The binder, a nanobody, covers a surface of an archaeal DUF424 domain-containing protein that is built mostly from strands, with helices and loops also contributing. Aromatic and aliphatic side chains lie there among polar ones.

Target sequence: MPFAVRQTDYQKNPMLNICDAELLGKTIVEGELNMHISESYYGERFVEKEEAETLLKNSAIINLVGDETISLSLGLGIGSENAVKKISGVPFLIVFKM

Starting nanobody: QVQLVESGGGLVQPGGSLRLSCAASGRFSSGDYDNWVRQPPGKGLEWVSGIWGDGSSITYADSVEGRFTIIRDNDKKMVYLQMTSLKTEDTAVYYCARTEYDDGPSLYEGQGTQVTVSS

Predicted starting complex, target first:
Amino acid sequence: MPFAVRQTDYQKNPMLNICDAELLGKTIVEGELNMHISESYYGERFVEKEEAETLLKNSAIINLVGDETISLSLGLGIGSENAVKKISGVPFLIVFKM
Amino acid sequence: QVQLVESGGGLVQPGGSLRLSCAASGRFSSGDYDNWVRQPPGKGLEWVSGIWGDGSSITYADSVEGRFTIIRDNDKKMVYLQMTSLKTEDTAVYYCARTEYDDGPSLYEGQGTQVTVSS
């Protein structure tokens, strides 16, 4: 299953943390930045592409990490490429749909 | 731990301008994502604008694009929302919010500042 996910909420707004499963547990370092892709934030469960698409469509706040995850979201029209930040070649994106 | 404090709200007439400020205590990193959200009377939260800490990737909600400008000042550790051409539907409590990524995405928000657009 290529995507790691954790669903939660922020003040009754559905919130999704989603990343490429292969990134789970890695630390992305650039200069003084130290971005840990933690199991507690992203690794509640693993899903296939079709369920990832449903979760992306149904969430109000989305924290995304990784090439496959962000390509999937952008392909659905969720978020925009000009909002993507790359850290040591790893893309990060936050989408607020509310 | 970051504390965010909004200020600059007030009563303004339609067509007017206002500049909201968000003072951040603690870290101020290029890896943070700062944004403004608002809550109109009797409604849920509505996202307004966002900016990454290096000043890149600036985005706006359709309802405010062209009228509002988000600004990040790293020297002063401030985030601003410059609002122009204000409409009555812009009436809301405005919150600044920050996602920090050091140990995973942590979302912080301030207490809010009231903006009232009325004749």

All structures here are computed, and every effect on binding is estimated from those models rather than measured. Residues are numbered sequentially along each chain, without an antibody numbering scheme.

In the starting model, binder Y33, N35, W47, W52, T99 and Y101 together cover the target's hydrophobic strand residues F92, I94 and F96. Binder D54 forms a salt bridge with target K85. Binder P105 rests against target Y41, Y42 and N63, while binder L107 and E109 meet target Y10. Each step modifies the current lead, initially this design.

Step 1 is D102L, and the mutant should bind about as well as the current lead. The aspartate only grazes target N34 and H36, and the leucine only grazes N34, so neither seems to contribute much in this pose. Binder S57 also loses its hydrogen bond to the backbone of target N82. The replacement is not kept.

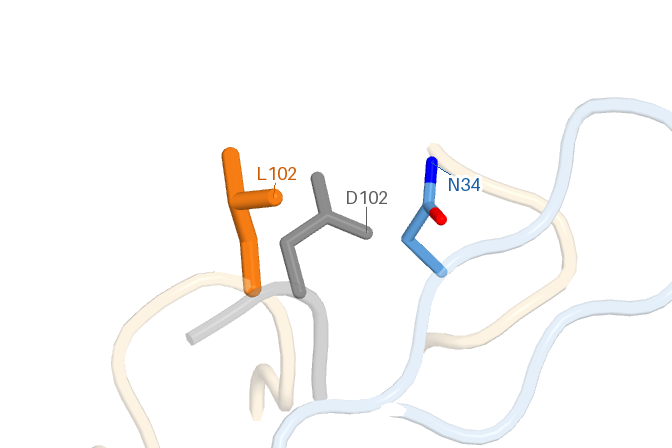
D102L is shown with the old side chain in gray, the new one in orange and target N34 in blue. Only one of the repeated predictions is pictured each time, with dashes for its possible hydrogen bonds; the description keeps to bonds found in a majority of the models.

Step 2 makes L107K, probably a weaker binder than the current lead. Leucine lies against the ring of target Y10, which lysine hardly reaches, suggesting that a flexible, charged chain suits this spot poorly. Nearby, binder P105 loses contact with target Y42, and binder S106 loses its hydrogen bond to target Y41. L107 stays.

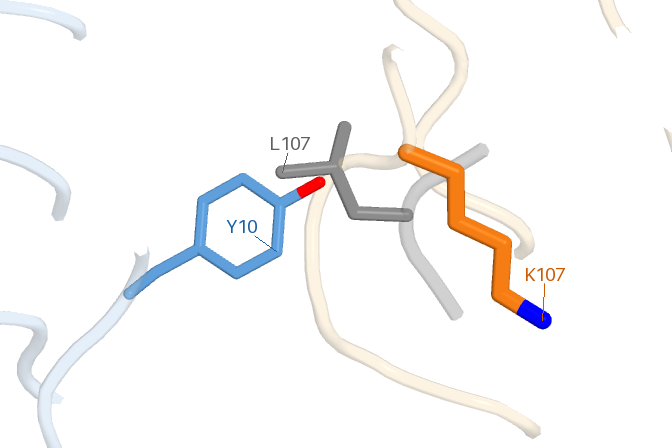
L107K is shown beside target Y10.

For Y33L, in step 3, the predicted change in binding is a decrease. Tyrosine spans target I94 and F96, whereas the shorter leucine reaches only I94. Binder W47 and W52 lose their hydrogen bonds to the target backbone, and W52 leaves target I94. New contacts, including a hydrogen bond from binder S56 to target K85, apparently do not make up for the missing ring. Y33 is retained.

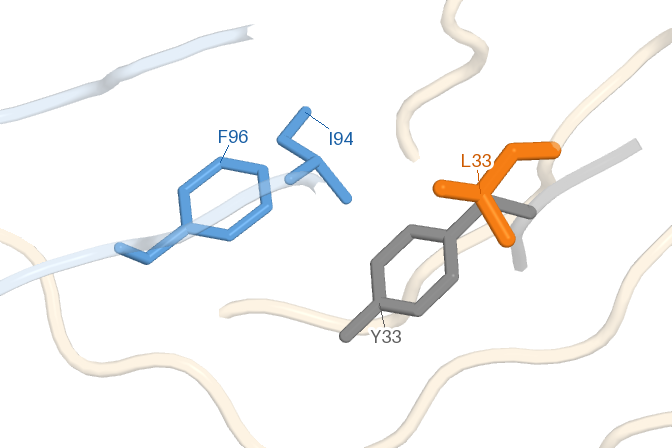
Y33L is shown with target I94 and F96.

With Y101L, in step 4, predicted binding goes up. Leucine keeps the tyrosine's contacts with target M35 and F92 and trades I94 for L33 and I87, so this hydrophobic patch may prefer a smaller aliphatic group. The pose also shifts, bringing binder V37 onto target F96 and binder L45 onto target N13 and I61. Binder W47 and W52 give up the same contacts as in step 3, so those losses alone do not decide an outcome. This variant becomes the current lead.

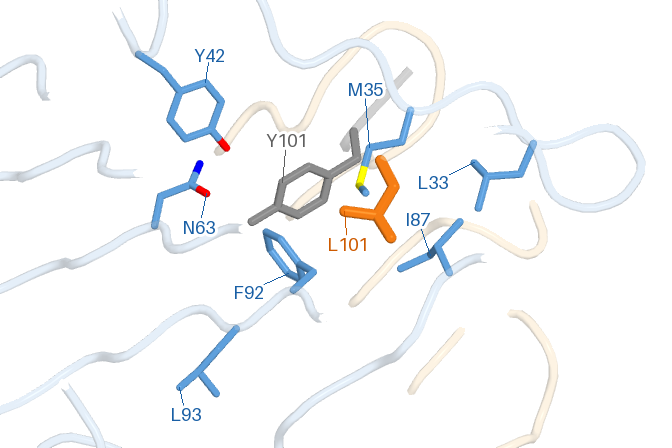
Y101L is shown among target residues including L33, M35, I87 and F92.

Step 5 installs I58P and D102L together, and the result is expected to be a superior binder. Binder position 58 has no consistent target contact before or after. At 102, aspartate touches target L33 and hydrogen-bonds to the backbone of N34, while leucine simply rests against N34. The pose moves again: binder W47 and W52 regain their lost contacts, and the new ones of V37 and L45 disappear. D102L alone made little difference in an earlier background and I58P is not tested alone, so neither can take the credit. Both are carried forward.

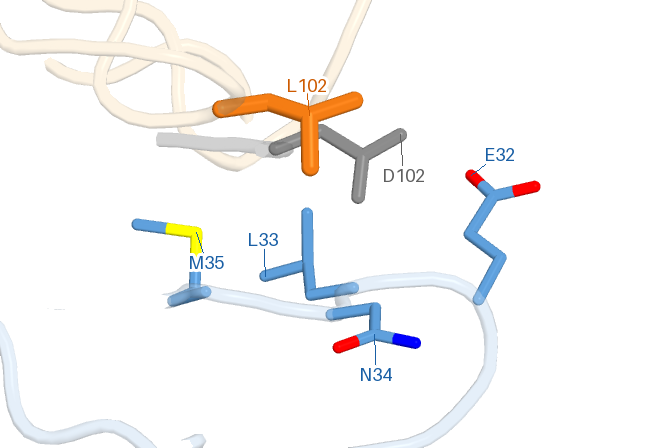
D102L is shown with target E32, L33, N34 and M35.

The S106T mutant of step 6 should bind much as the current lead does. Serine and threonine both merely brush target Y41, and the added methyl group seems to find nothing to engage. The lead is unchanged.

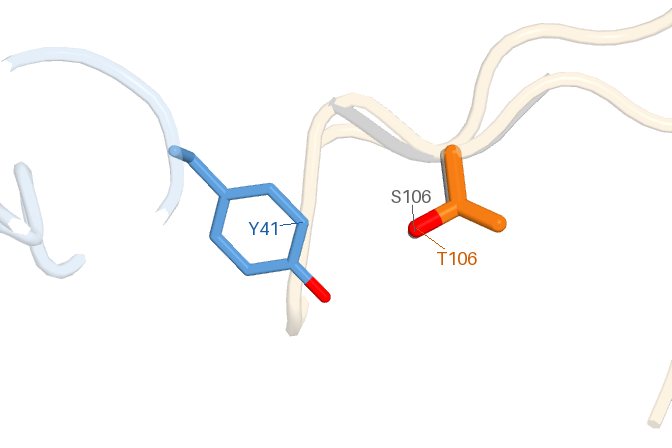
S106T is shown next to target Y41.

Step 7 makes P105F, probably a far weaker binder than the current lead. Proline nestles among target N17, Y41, Y42 and N63. Phenylalanine keeps the asparagines and reaches target M15 but loses both helical tyrosines. The compact proline ring likely fits better here, and its constrained backbone may help shape the binder's loop. P105 stays.

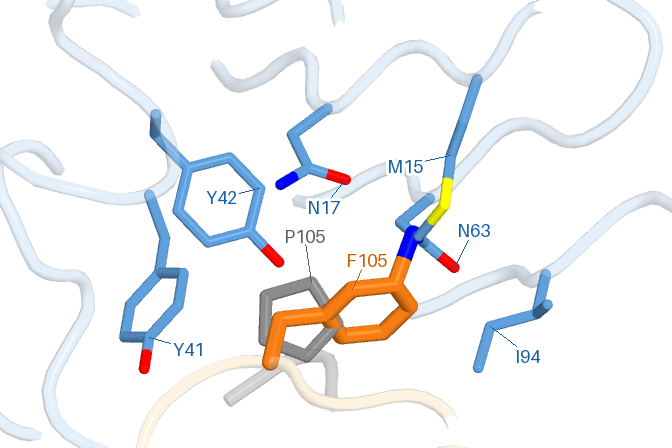
P105F is shown among target residues including M15, N17, Y41, Y42 and N63.

For P105W, in step 8, the computed change in binding is a large decrease. Tryptophan hydrogen-bonds to target Y42 and lies against Y42, N63, F92 and I94, but abandons N17 and Y41. The backbone of binder D103 also loses its hydrogen bond to target Y41. As with phenylalanine, new contacts seem a poor exchange for proline's fit, and the replacement is dropped.

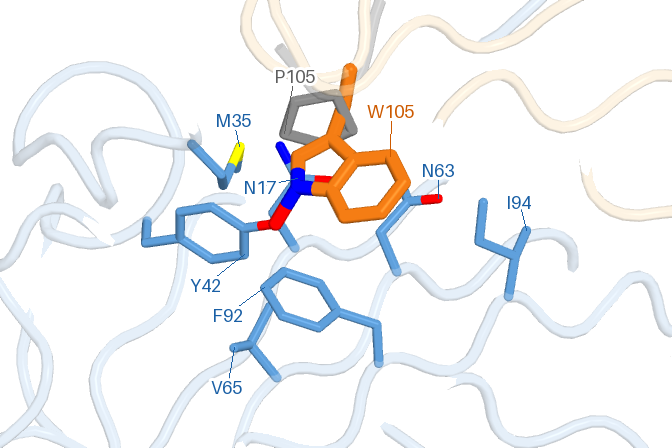
P105W is shown among target residues including Y42, N63, F92 and I94.

With L107I, in step 9, modelled binding goes down. Isoleucine keeps the leucine's contact with target Y10 and adds M15 and I61, so the contacts do not explain the result. Branching next to the backbone may be less comfortable here. Leucine is kept.

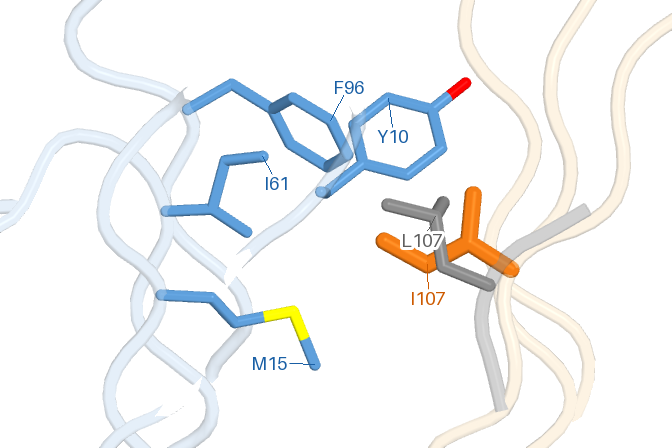
L107I is shown with target Y10, M15, I61 and F96.

Step 10 installs L101Y and L102D, both starting residues, and is expected to give an inferior binder. Tyrosine adds target I94 to the contacts with M35 and F92, while aspartate only skims target N34, where leucine sat snugly. That looser contact may matter, but this step cannot separate the two replacements. Both leucines remain.

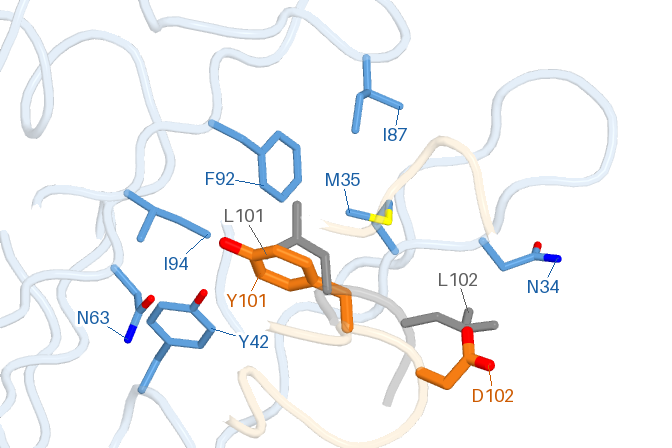
L101Y and L102D are shown among target residues including N34, M35, F92 and I94.

The W52F mutant of step 11 is predicted to bind far less tightly than the current lead. Tryptophan hydrogen-bonds to the backbone of target A83 and covers K85, F92 and I94. Phenylalanine, smaller and lacking the indole NH, retains only K85, and binder L101 also loses target F92. The indole appears to offer both reach and a hydrogen bond donor, and W52 stays.

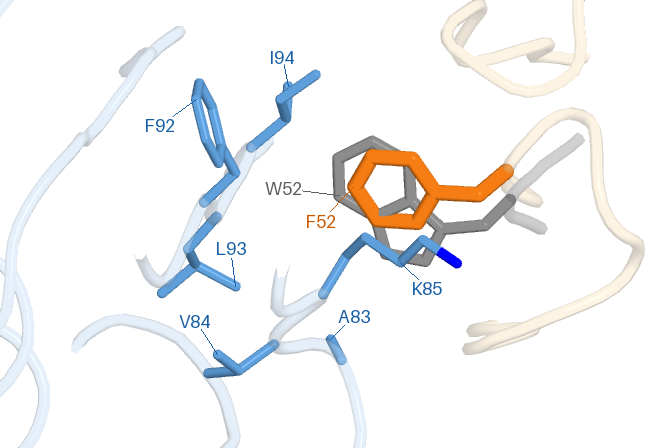
W52F is shown among target residues including A83, K85, F92 and I94.

Step 12 makes L107W, in all likelihood a much weaker binder than the current lead. Tryptophan still lies against target Y10, adds a hydrogen bond to it and reaches F96, none of which accounts for the decline. Taken with lysine and isoleucine, this suggests that the site prefers leucine's particular size and shape. The replacement is set aside.

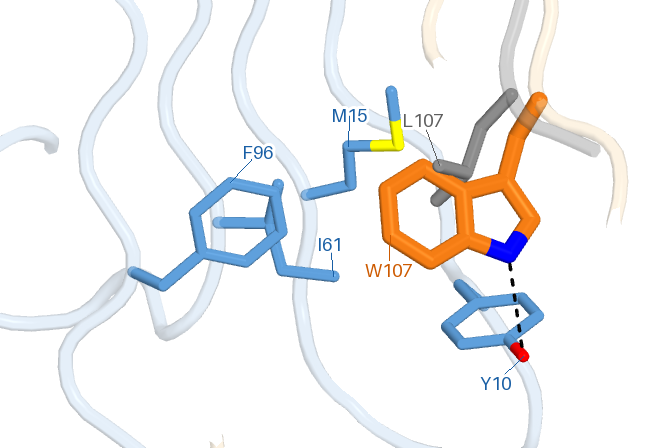
L107W is shown with target Y10, M15, I61 and F96.

For T99W, in step 13, the predicted change in binding is a steep decrease. Threonine touches target I94, and tryptophan extends to M15 and N63 as well. However, the hydrogen bond from the backbone of binder D103 to target Y41 is lost, hinting that the added bulk displaces the neighbouring loop. T99 is retained.

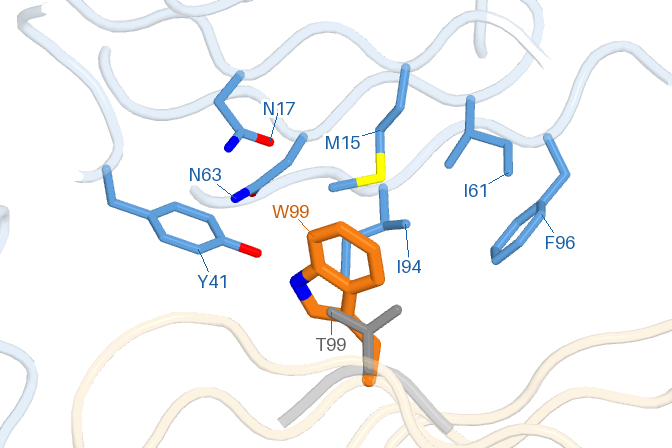
T99W is shown among target residues including M15, Y41, N63 and I94.

With G104W, in step 14, computed binding falls sharply. Glycine makes only glancing contact with target Y41 and Y42. Tryptophan presses against target T8, M15 and Y41, while binder P105 loses Y41. The loop may need glycine's small size or backbone freedom to seat the proline. G104 stays.

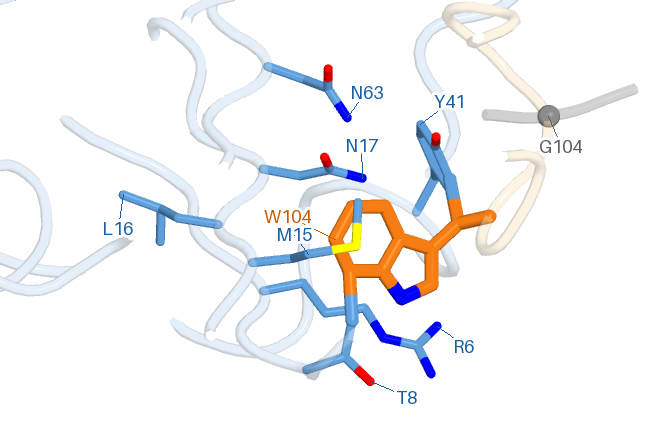
G104W is shown near target T8, M15 and Y41, with the old binder laid onto the new pose.

Step 15 installs L101Y alone, and the result is expected to be an inferior binder. Tyrosine keeps target M35 and F92 and adds I94, so the contacts offer no clear cause. The outcome agrees with step 4, however, and shows that this reversal lowers predicted binding even without the L102D of step 10. L101 is kept.

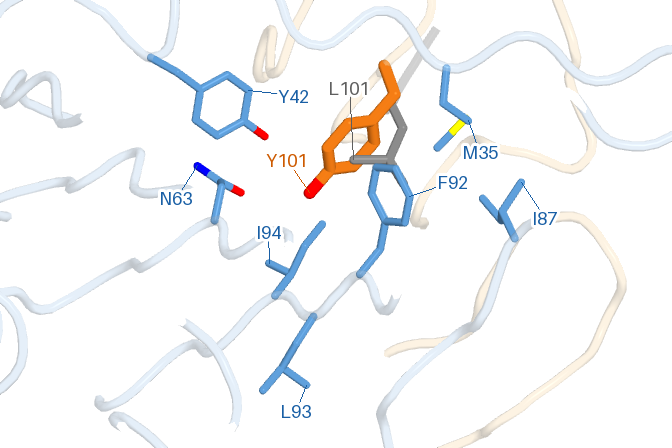
L101Y is shown among target residues including M35, F92 and I94.

The S57G mutant of step 16 is predicted to bind more tightly than the current lead. Serine hydrogen-bonds to the backbone of target N82 and rests against A83, whereas glycine scarcely meets either. Lost contacts do not explain a gain, though glycine might ease the binder's backbone next to P58. The replacement is kept.

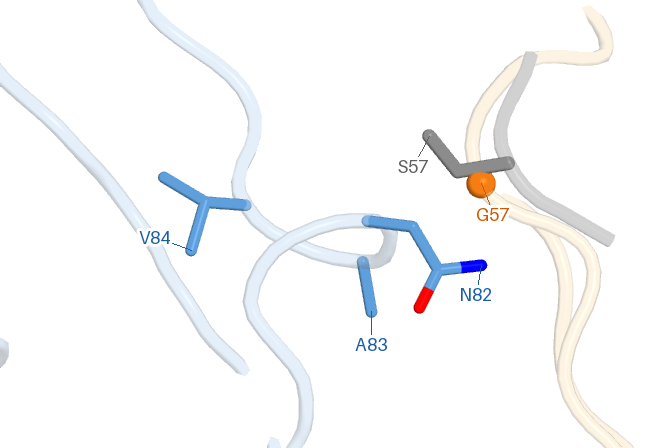
S57G is shown with target N82, A83 and V84.

The best design overall carries S57G, I58P, Y101L and D102L. It is predicted to bind far better than the starting nanobody, and its interface is modelled with confidence.

Final nanobody: QVQLVESGGGLVQPGGSLRLSCAASGRFSSGDYDNWVRQPPGKGLEWVSGIWGDGSGPTYADSVEGRFTIIRDNDKKMVYLQMTSLKTEDTAVYYCARTELLDGPSLYEGQGTQVTVSS

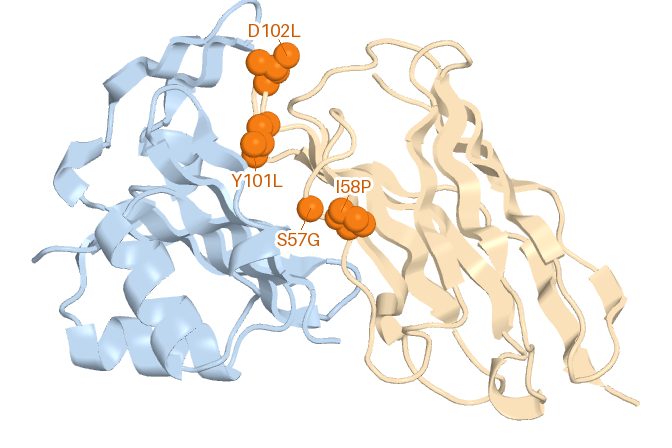
The whole final complex is shown with the target in pale blue, the binder in pale orange and the side chains that differ from the start as orange spheres.

The predictions favor a binder that covers target F92, I94 and F96 with large aromatics, particularly its own Y33 and W52, the latter also hydrogen-bonding to the backbone of target A83. At binder position 101 they prefer leucine to tyrosine against target M35 and F92. They favor small residues at binder 99 and 104, proline at 105 against target Y41, Y42 and N63, and leucine at 107 against target Y10. Binder G57 is favored in the presence of P58, while P58 and L102 are supported only as a pair, with L102 ending up against target L33, N34 and M35.

Other contacts appear in both the starting and final models but are untested. Binder N35 and W47 meet target F96, and W47 shares a backbone hydrogen bond with target M98. Binder D54 pairs with target K85, and binder E109 hydrogen-bonds to target Y10 and Q11.

The models argue against shrinking binder Y33 or W52, placing bulky aromatics at 99, 104 or 105, or exchanging L107 for lysine, isoleucine or tryptophan. Several replacements touch more of the target yet lower predicted binding, so on this surface a side chain's fit appears to matter more than its reach.